# Substitutions in a nanobody against a bacterial Knr4/Smi1-like domain-containing protein

Target sequence: MNKESLTEKLLNLVEGRETPESWRSWWDEHETELEALLNRGEFLKLKPCRHGFQWVPVFGSQKGAIAILEKSGTAFEASNLYQERYLAELDAFCKEQERVQREKQAKFKADNPEMFRRYPKFSKALAKVLDTSDEIKPAATEEQIGNQESVLDFTLPSQVREFFLLTAGINVSTGVILTLSGMFDLTIHGERYCVLGEFWKEADGDQLLLRPGEDTIWYYAHEQDKVKRLCNDMTELLEKKLARYLNEQ

Starting nanobody, numbered sequentially along the chain: QWQLVESGGGLVQAGGSLRLSCTASGFFSFFRGIAWYRQTAGNEREWVAFITRGGGKKYAKSVKGRFTISRDNAKNTVYLQMNSLKPEDTAVYYCATVFRRTRYGLEPLYWGQGTPVTVSS

Modelled complex:
């Protein structure tokens, strides 16, 4: 492959004459030659990415090709075809995701009347932020809770146990993780804690802690390596701290 | 149709300020919010700030206290006010729609074209 045939191919791409398939096939055939011919920045920008949207790789490569043609002083008329097709794919994807999200939020409300009755502020805030990746587990059994208490050598406060009898766990991508099976023992500065879950109040991965014999919920700001008192009990955690946080999401 | 358009970049002396704008159209309710990223030559894009649909704000450690993200819903515009600028803030700044948040970071879905910022010493 020489510079003239490369320039001709890049013109075809930029002016909208390549399909996603024709561009991918040509790239796969010539990748080794292109790696030797182009500097690293040009090569990486031209290389078609892996993507679930059909038109993203060819649209991305078009931008890389434009930069190469501009540097060489080659005249071209860029096509909008790839951008138009990508935006149509994006729009269809977003509409479907919105539909699925709304269904999930409605199902959560329908399936969890007791949680809405006991923790109305938390449940309303949670329902508004649920997305396709979030998980709400069915209620834990008394046996499951007892087994976890035995593994941890830790007795849960009664309000924490009551929460898990409504759901074995909540994993919300906005930074609230409360799962029975995810609890573990942790020693911080010589003090024993049980990790209740995560609450990304100050930093991603910050933890909620319990101490033996206490209803108090503690907060571990892990970047500062600091344990702070957060609130009086699980009800205050859910109905004030987490509800407020989720409403801000 | 979908658009994210950044503006407000330019040249500024160290200690100065700039305000970047990100104007969106076609924004859907399922997105988590809008984030600003920045990129220096030869490096991956670095997260800078994030504003959620609910108005929550998060900042990278390197810019906390100096940068402020905000939103004007009537104009569908997100702003990044950058104060006390340093030469290391020199980058191309991008806004992006955030599809999802994970424990490993934000998952952007759609990106603007970028606006260059140069901070001279």
């Amino acid at each position: 492959m020489n510079k003239e045939s490369l320039t001709e191919k890049l013109l075809n791409l930029v002016e909208g004459r390549e399909t996603p398939e024709s561009w991918r096939s040509w790239w796969d055939e010539h990748e080794t030659e292109l790696e030797a011919l182009l500097n690293r920045g040009e090569f990486l920008k031209l290389k078609p990415c892996r993507h679930g949207f059909q038109w993203v790789p060819v649209f991305g490569s078009q931008k890389g090709a434009i930069a190469i043609l501009e540097k060489s002083g080659t005249a071209f008329e860029a096509s909008n075809l790839y951008q138009e097709r990508y935006l149509a794919e994006l729009d269809a994807f977003c509409k479907e995701q919105e539909r699925v999200q709304r269904e999930k939020q409605a199902k959560f409300k329908a399936d969890n009347p007791e949680m809405f009755r006991r923790y109305p502020k938390f449940s309303k805030a949670l329902a508004k932020v649920l997305d396709t990746s979030d998980e709400i587990k069915p209620a834990a059994t008394e046996e499951q809770i007892g087994n976890q208490e035995s593994v941890l050598d830790f007795t849960l406060p009664s309000q924490v146990r009551e929460f898990f009898l409504l759901t074995a766990g909540i994993n919300v991508s906005t930074g609230v993780i409360l799962t029975l099976s995810g609890m573990f023992d942790l020693t911080i500065h010589g003090e024993r804690y049980c990790v209740l879950g995560e609450f990304w109040k100050e930093a991603d991965g910050d933890q909620l802690l319990l101490r033996p014999g206490e209803d108090t919920i503690w907060y571990y700001a892990h970047e500062q390596d600091k344990v702070k008192r957060l609130c009086n009990d699980m009800t205050e955690l859910l109905e004030k701290k987490l509800a407020r946080y989720l409403n801000e999401q | 149709q979908w658009q994210l358009v950044e503006s407000g970049g330019g040249l500024v002396q160290a200690g100065g300020s700039l305000r970047l704008s990100c104007t969106a159209s076609g924004f859907f309710s399922f997105f988590r919010g809008i984030a600003w990223y920045r990129q220096t030559a030869g490096n991956e894009r670095e997260w800078v700030a994030f504003i959620t649909r609910g108005g929550g704000k998060k900042y990278a450690k390197s810019v906390k206290g100096r940068f402020t993200i905000s939103r004007d819903n009537a104009k569908n515009t997100v702003y990044l006010q950058m104060n006390s600028l340093k030469p290391e803030d020199t980058a191309v700044y991008y806004c992006a729609t955030v599809f999802r948040r994970t424990r490993y970071g934000l998952e952007p879905l759609y990106w603007g074209q970028g606006t260059p910022v140069t901070v001279s010493s």

All structures and effects on binding are computed estimates, untested by experiment.

## Mutant 1: G to K at position 55, F to Y at 99, R to F at 103

Swap in these residues and predicted binding ends up far weaker than for the starting design, our first template. In the template, binder G55 grazes target E248, F99 rests against target F93 and Q97, and R103 forms a salt bridge with target E198. Phenylalanine cannot replace that charge, which may matter, but the mutant has no reliable pose to inspect.

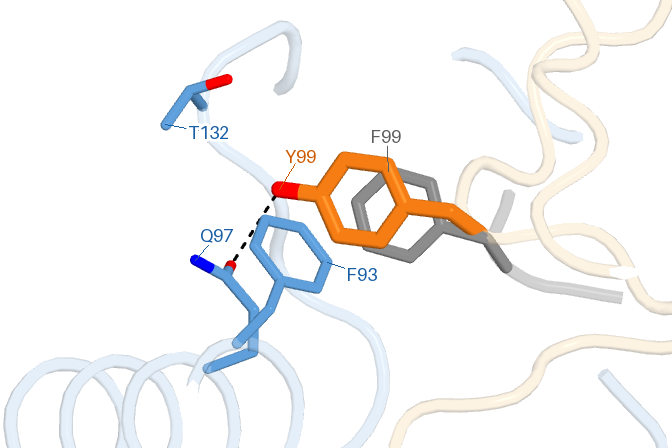
F to Y at position 99 near target F93, Q97 and T132, with the old side chain gray, the new orange and target residues blue. Only one of the repeated predictions is pictured each time, with dashes for its possible hydrogen bonds; only those that persist from model to model count as bonds in the text.

## Mutant 2: F to D at position 31, L to M at 109

Bearing these substitutions, the binder is predicted to bind far less strongly, and cannot be placed with confidence. In the template, F31 contacts target C94, and L109 contacts target L90 and F93. Aspartate plausibly suits this nonpolar helix face poorly, though methionine may contribute to the loss.

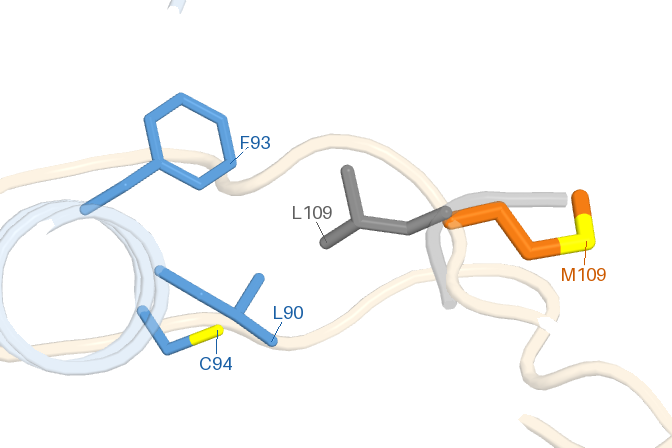
L to M at position 109, overlaid on the template's pose, with target L90, F93 and C94.

## Mutant 3: F to S at position 28, F to I at 30

With this CDR1 pair, the binder's modeled hold tightens. Where F28 only brushed the target helix, S28 sits against target C94 and hydrogen-bonds to E98. Binder I30 keeps the contacts with target C94, Q97 and E98, and adds Q101. Smaller side chains may let the loop settle closer, since the backbone of binder S29 also gains a bond to target E98. This becomes the template.

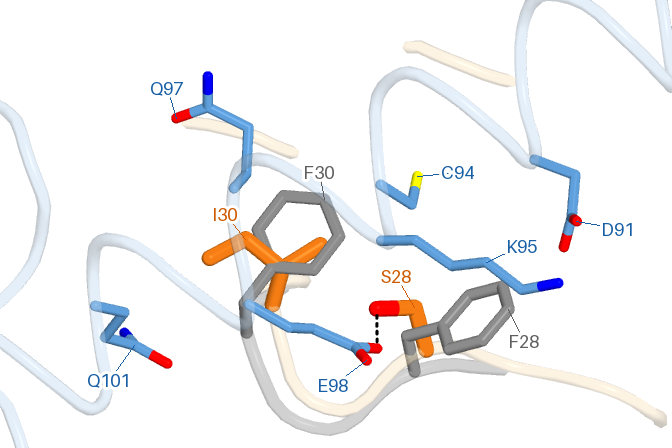
F to S at position 28 and F to I at 30, with target C94, Q97, E98 and Q101.

## Mutant 4: R to S at position 32, T to K at 102, Y to W at 110

Under these substitutions, the interface is expected to become much weaker. Binder R32 paired with target D131 and hydrogen-bonded to S173 and the V129 backbone; serine, short and uncharged, makes no lasting contact. Binder position 102 stays peripheral, and W110 keeps the tyrosine's partners, target Y86, L87 and L90. The pose shifts, and losing the arginine is a likely but unproven cause.

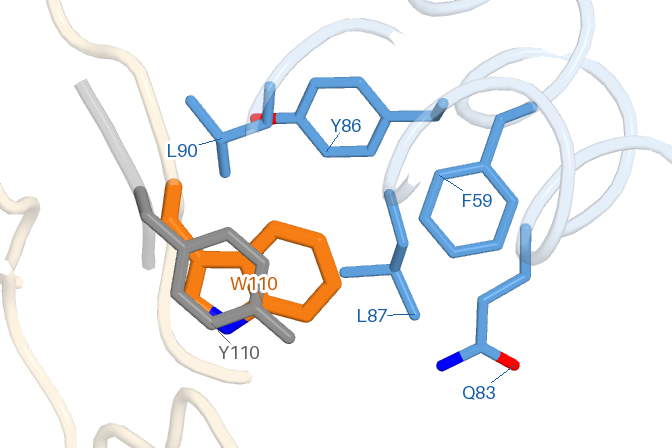
Y to W at position 110, with target Y86, L87 and L90.

## Mutant 5: I to F at position 30, R to Y at 101

In this mutant, predicted recognition of the target is poorer than in the template. Restoring F30 gives up the contact with target Q101. In CDR3, R101 lay against target W200, paired with D204 and hydrogen-bonded to Y245; tyrosine instead touches target T174 and bonds to Q249. Either substitution could be responsible.

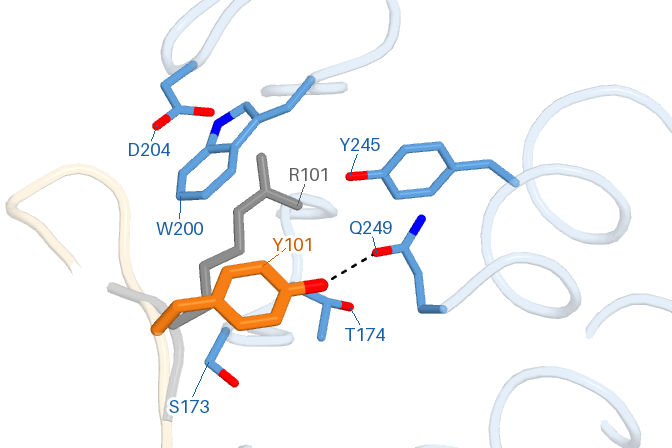
R to Y at position 101, with target T174, W200, D204 and Q249.

## Mutant 6: I to Q at position 30, R to I at 101, Y to W at 110

This combination is a large predicted loss for binding. No dependable pose emerges, so we can only reason from chemistry. Glutamine puts a polar group where I30 met the target helix, isoleucine cannot pair with target D204, and tryptophan needs more room beside target Y86, L87 and L90.

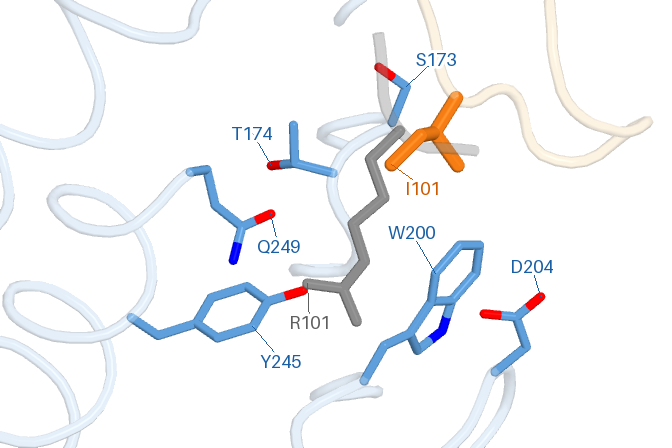
R to I at position 101, with target W200, D204 and Y245.

## Mutant 7: G to S at position 55, R to Y at 101

Swap in these two and the binder is predicted to bind about as well as the template, which we keep. Binder S55, like glycine, only skims target E248. Binder Y101 gives up the salt bridge, but its contacts with target S173, T174 and Q249 may compensate. Unless serine hides a cost, this points to F30 as the problem in mutant 5.

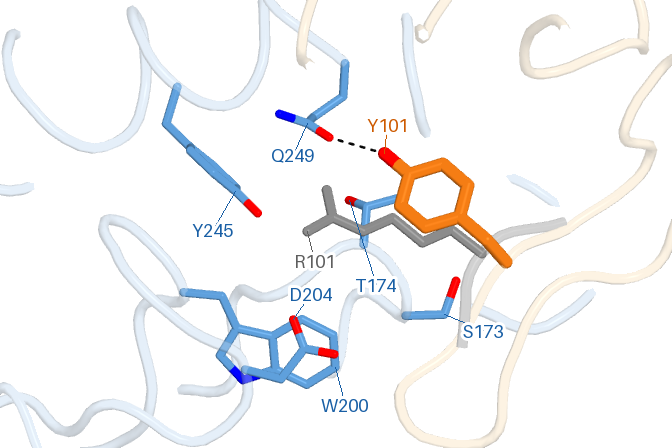
R to Y at position 101, with target S173, T174, D204 and Q249.

## Mutant 8: I to F at position 30, G to R at 56, R to Y at 101

Bearing these three, the binder is expected to bind less strongly. Binder R56 trades glycine's backbone hydrogen bond with target E248 for a salt bridge, and reaches target W200, K201 and Y245. Binder Y101 behaves as before. As in mutant 5, F30 misses target Q101 and binder S28 leaves target C94, again casting suspicion on phenylalanine.

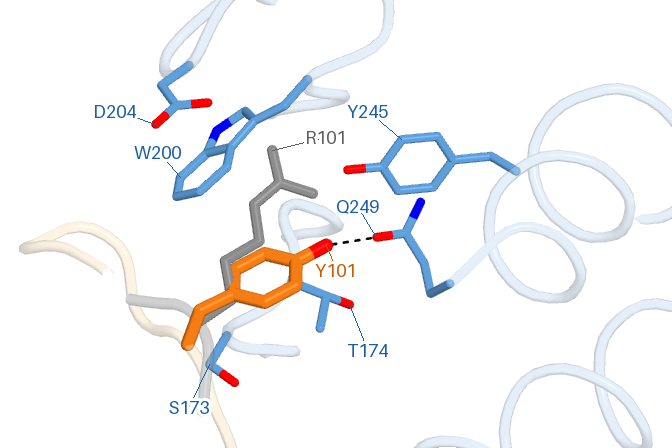
R to Y at position 101, with target S173, T174, W200 and Q249.

## Mutant 9: S to N at position 28, S to I at 29

With both serines replaced, the predicted hold loosens sharply. Each hydrogen-bonded to target E98, S29 through its backbone. Larger residues may crowd the loop against the helix, but the mutant's placement is too uncertain to tell.

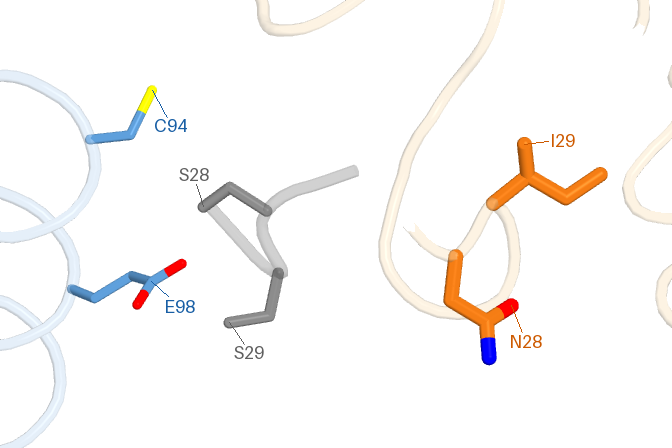
S to N at position 28 and S to I at 29, overlaid on the template's pose, with target C94 and E98.

## Mutant 10: G to R at position 56, F to W at 99

Under this pair, the modeled interface becomes stronger. Where glycine offered a backbone bond, R56 forms a salt bridge with target E248, lies against Y245 and bonds to the K201 backbone. Binder W99 presents a larger ring to the same target F93 and Q97. Arginine's reach and charge seem well suited here, but it also appeared in the weaker mutant 8, and tryptophan may share the credit. Both enter the template.

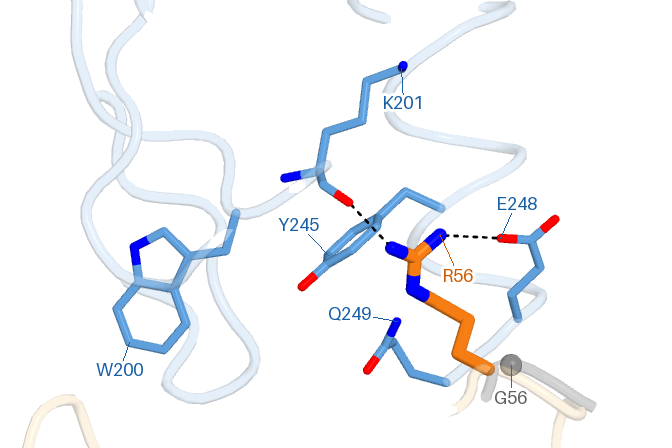
G to R at position 56, with target K201, Y245 and E248.

## Mutant 11: R to I at position 101, L to F at 109

In this mutant, computed recognition is poorer than in the new template. Binder I101 keeps target T174 but loses W200 and the D204 salt bridge, and unlike tyrosine its side chain cannot hydrogen-bond. Binder F109 exchanges target F53 for C94, while binder F31 loses C94, possibly through crowding.

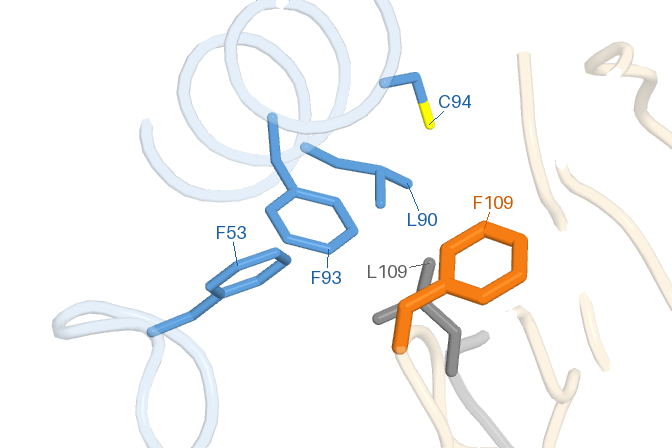
L to F at position 109, with target F53, L90, F93 and C94.

## Mutant 12: K to R at position 58, G to Y at 105, L to F at 106

Taken together, these are a predicted gain for binding. Binder R58 retains lysine's salt bridge to target D204, adding contact with A203 and a hydrogen bond to the W200 backbone, plausibly through its broader charged group. Binder Y105 and F106 make little or no contact, yet neighboring R103 and Y104 now engage target D204, so they may help by shaping CDR3. All three join the template.

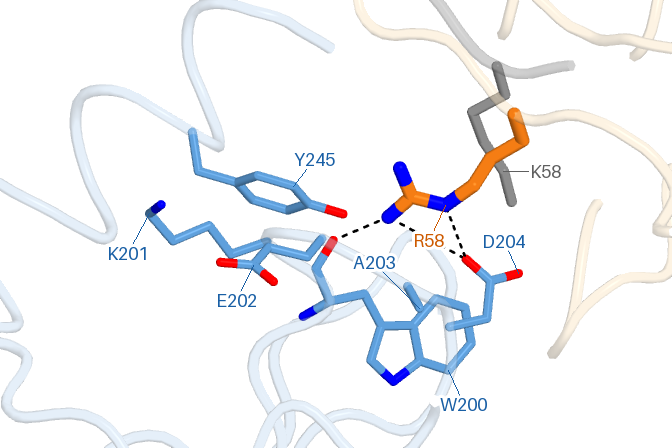
K to R at position 58, with target W200, A203 and D204.

## Mutant 13: S to T at position 28, R to K at 58

Swap in this pair and predicted binding ends up far weaker. Binder T28 touches target E98 but loses the hydrogen bond to it and the C94 contact. Binder K58 still pairs with target D204 but releases W200 and A203, while binder Y104 loses contacts with D204. Conserving a hydroxyl and a charge is apparently insufficient when the shapes change.

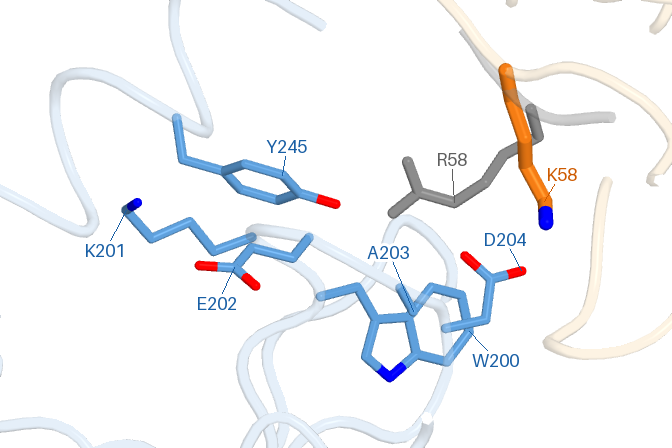
R to K at position 58, with target W200, A203 and D204.

## Mutant 14: L to V at position 109, Y to W at 110

Bearing these substitutions, the binder is predicted to bind far less strongly. The shorter V109 keeps target F53 and F93 but loses L90, and W110 keeps target Y86 and L90 but loses L87. The fit to this hydrophobic patch probably suffers. Every mutant containing W110 fares much worse, although it is never tried alone.

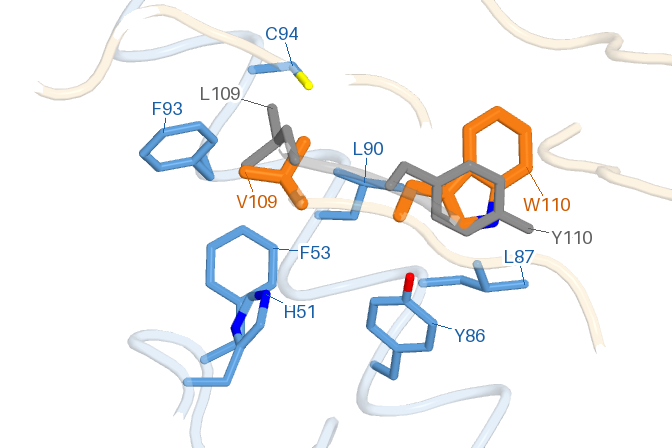
L to V at position 109 and Y to W at 110, with target F53, Y86, L87, L90 and F93.

## What this target wants from a binder

Mutant 12 is the best design, with far better predicted binding than the start. It carries S28, I30, R56, R58, W99, Y105 and F106.

Final sequence: QWQLVESGGGLVQAGGSLRLSCTASGFSSIFRGIAWYRQTAGNEREWVAFITRGGRKRYAKSVKGRFTISRDNAKNTVYLQMNSLKPEDTAVYYCATVWRRTRYYFEPLYWGQGTPVTVSS

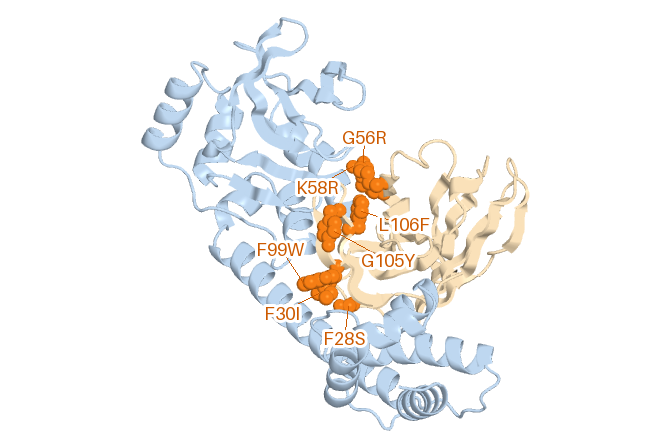
The final complex, with the target pale blue, the binder pale orange and side chains that differ from the start as orange spheres.

Along the target helix from Y86 to Q101, the predictions favor fitted nonpolar and aromatic side chains: binder W2, I30, F31, W99, L109 and Y110. Small serines at binder positions 28 and 29 supply hydrogen bonds to target E98 and Q101.

At the target's other acidic sites, they favor arginine: binder R32 against target D131 and D134, R56 against E248, R58 and R101 against D204, and R103 against E198. Binder Y104 adds hydrogen bonds to target D204 and E223, and tyrosine appears tolerable at binder position 101.

The predictions argue against enlarging the two serines, phenylalanine at 30, a charge at 31, isoleucine at 101, removing arginine from 32, 58 or 103, and replacing L109 or Y110. Because every mutant combines substitutions, each of these preferences remains an inference.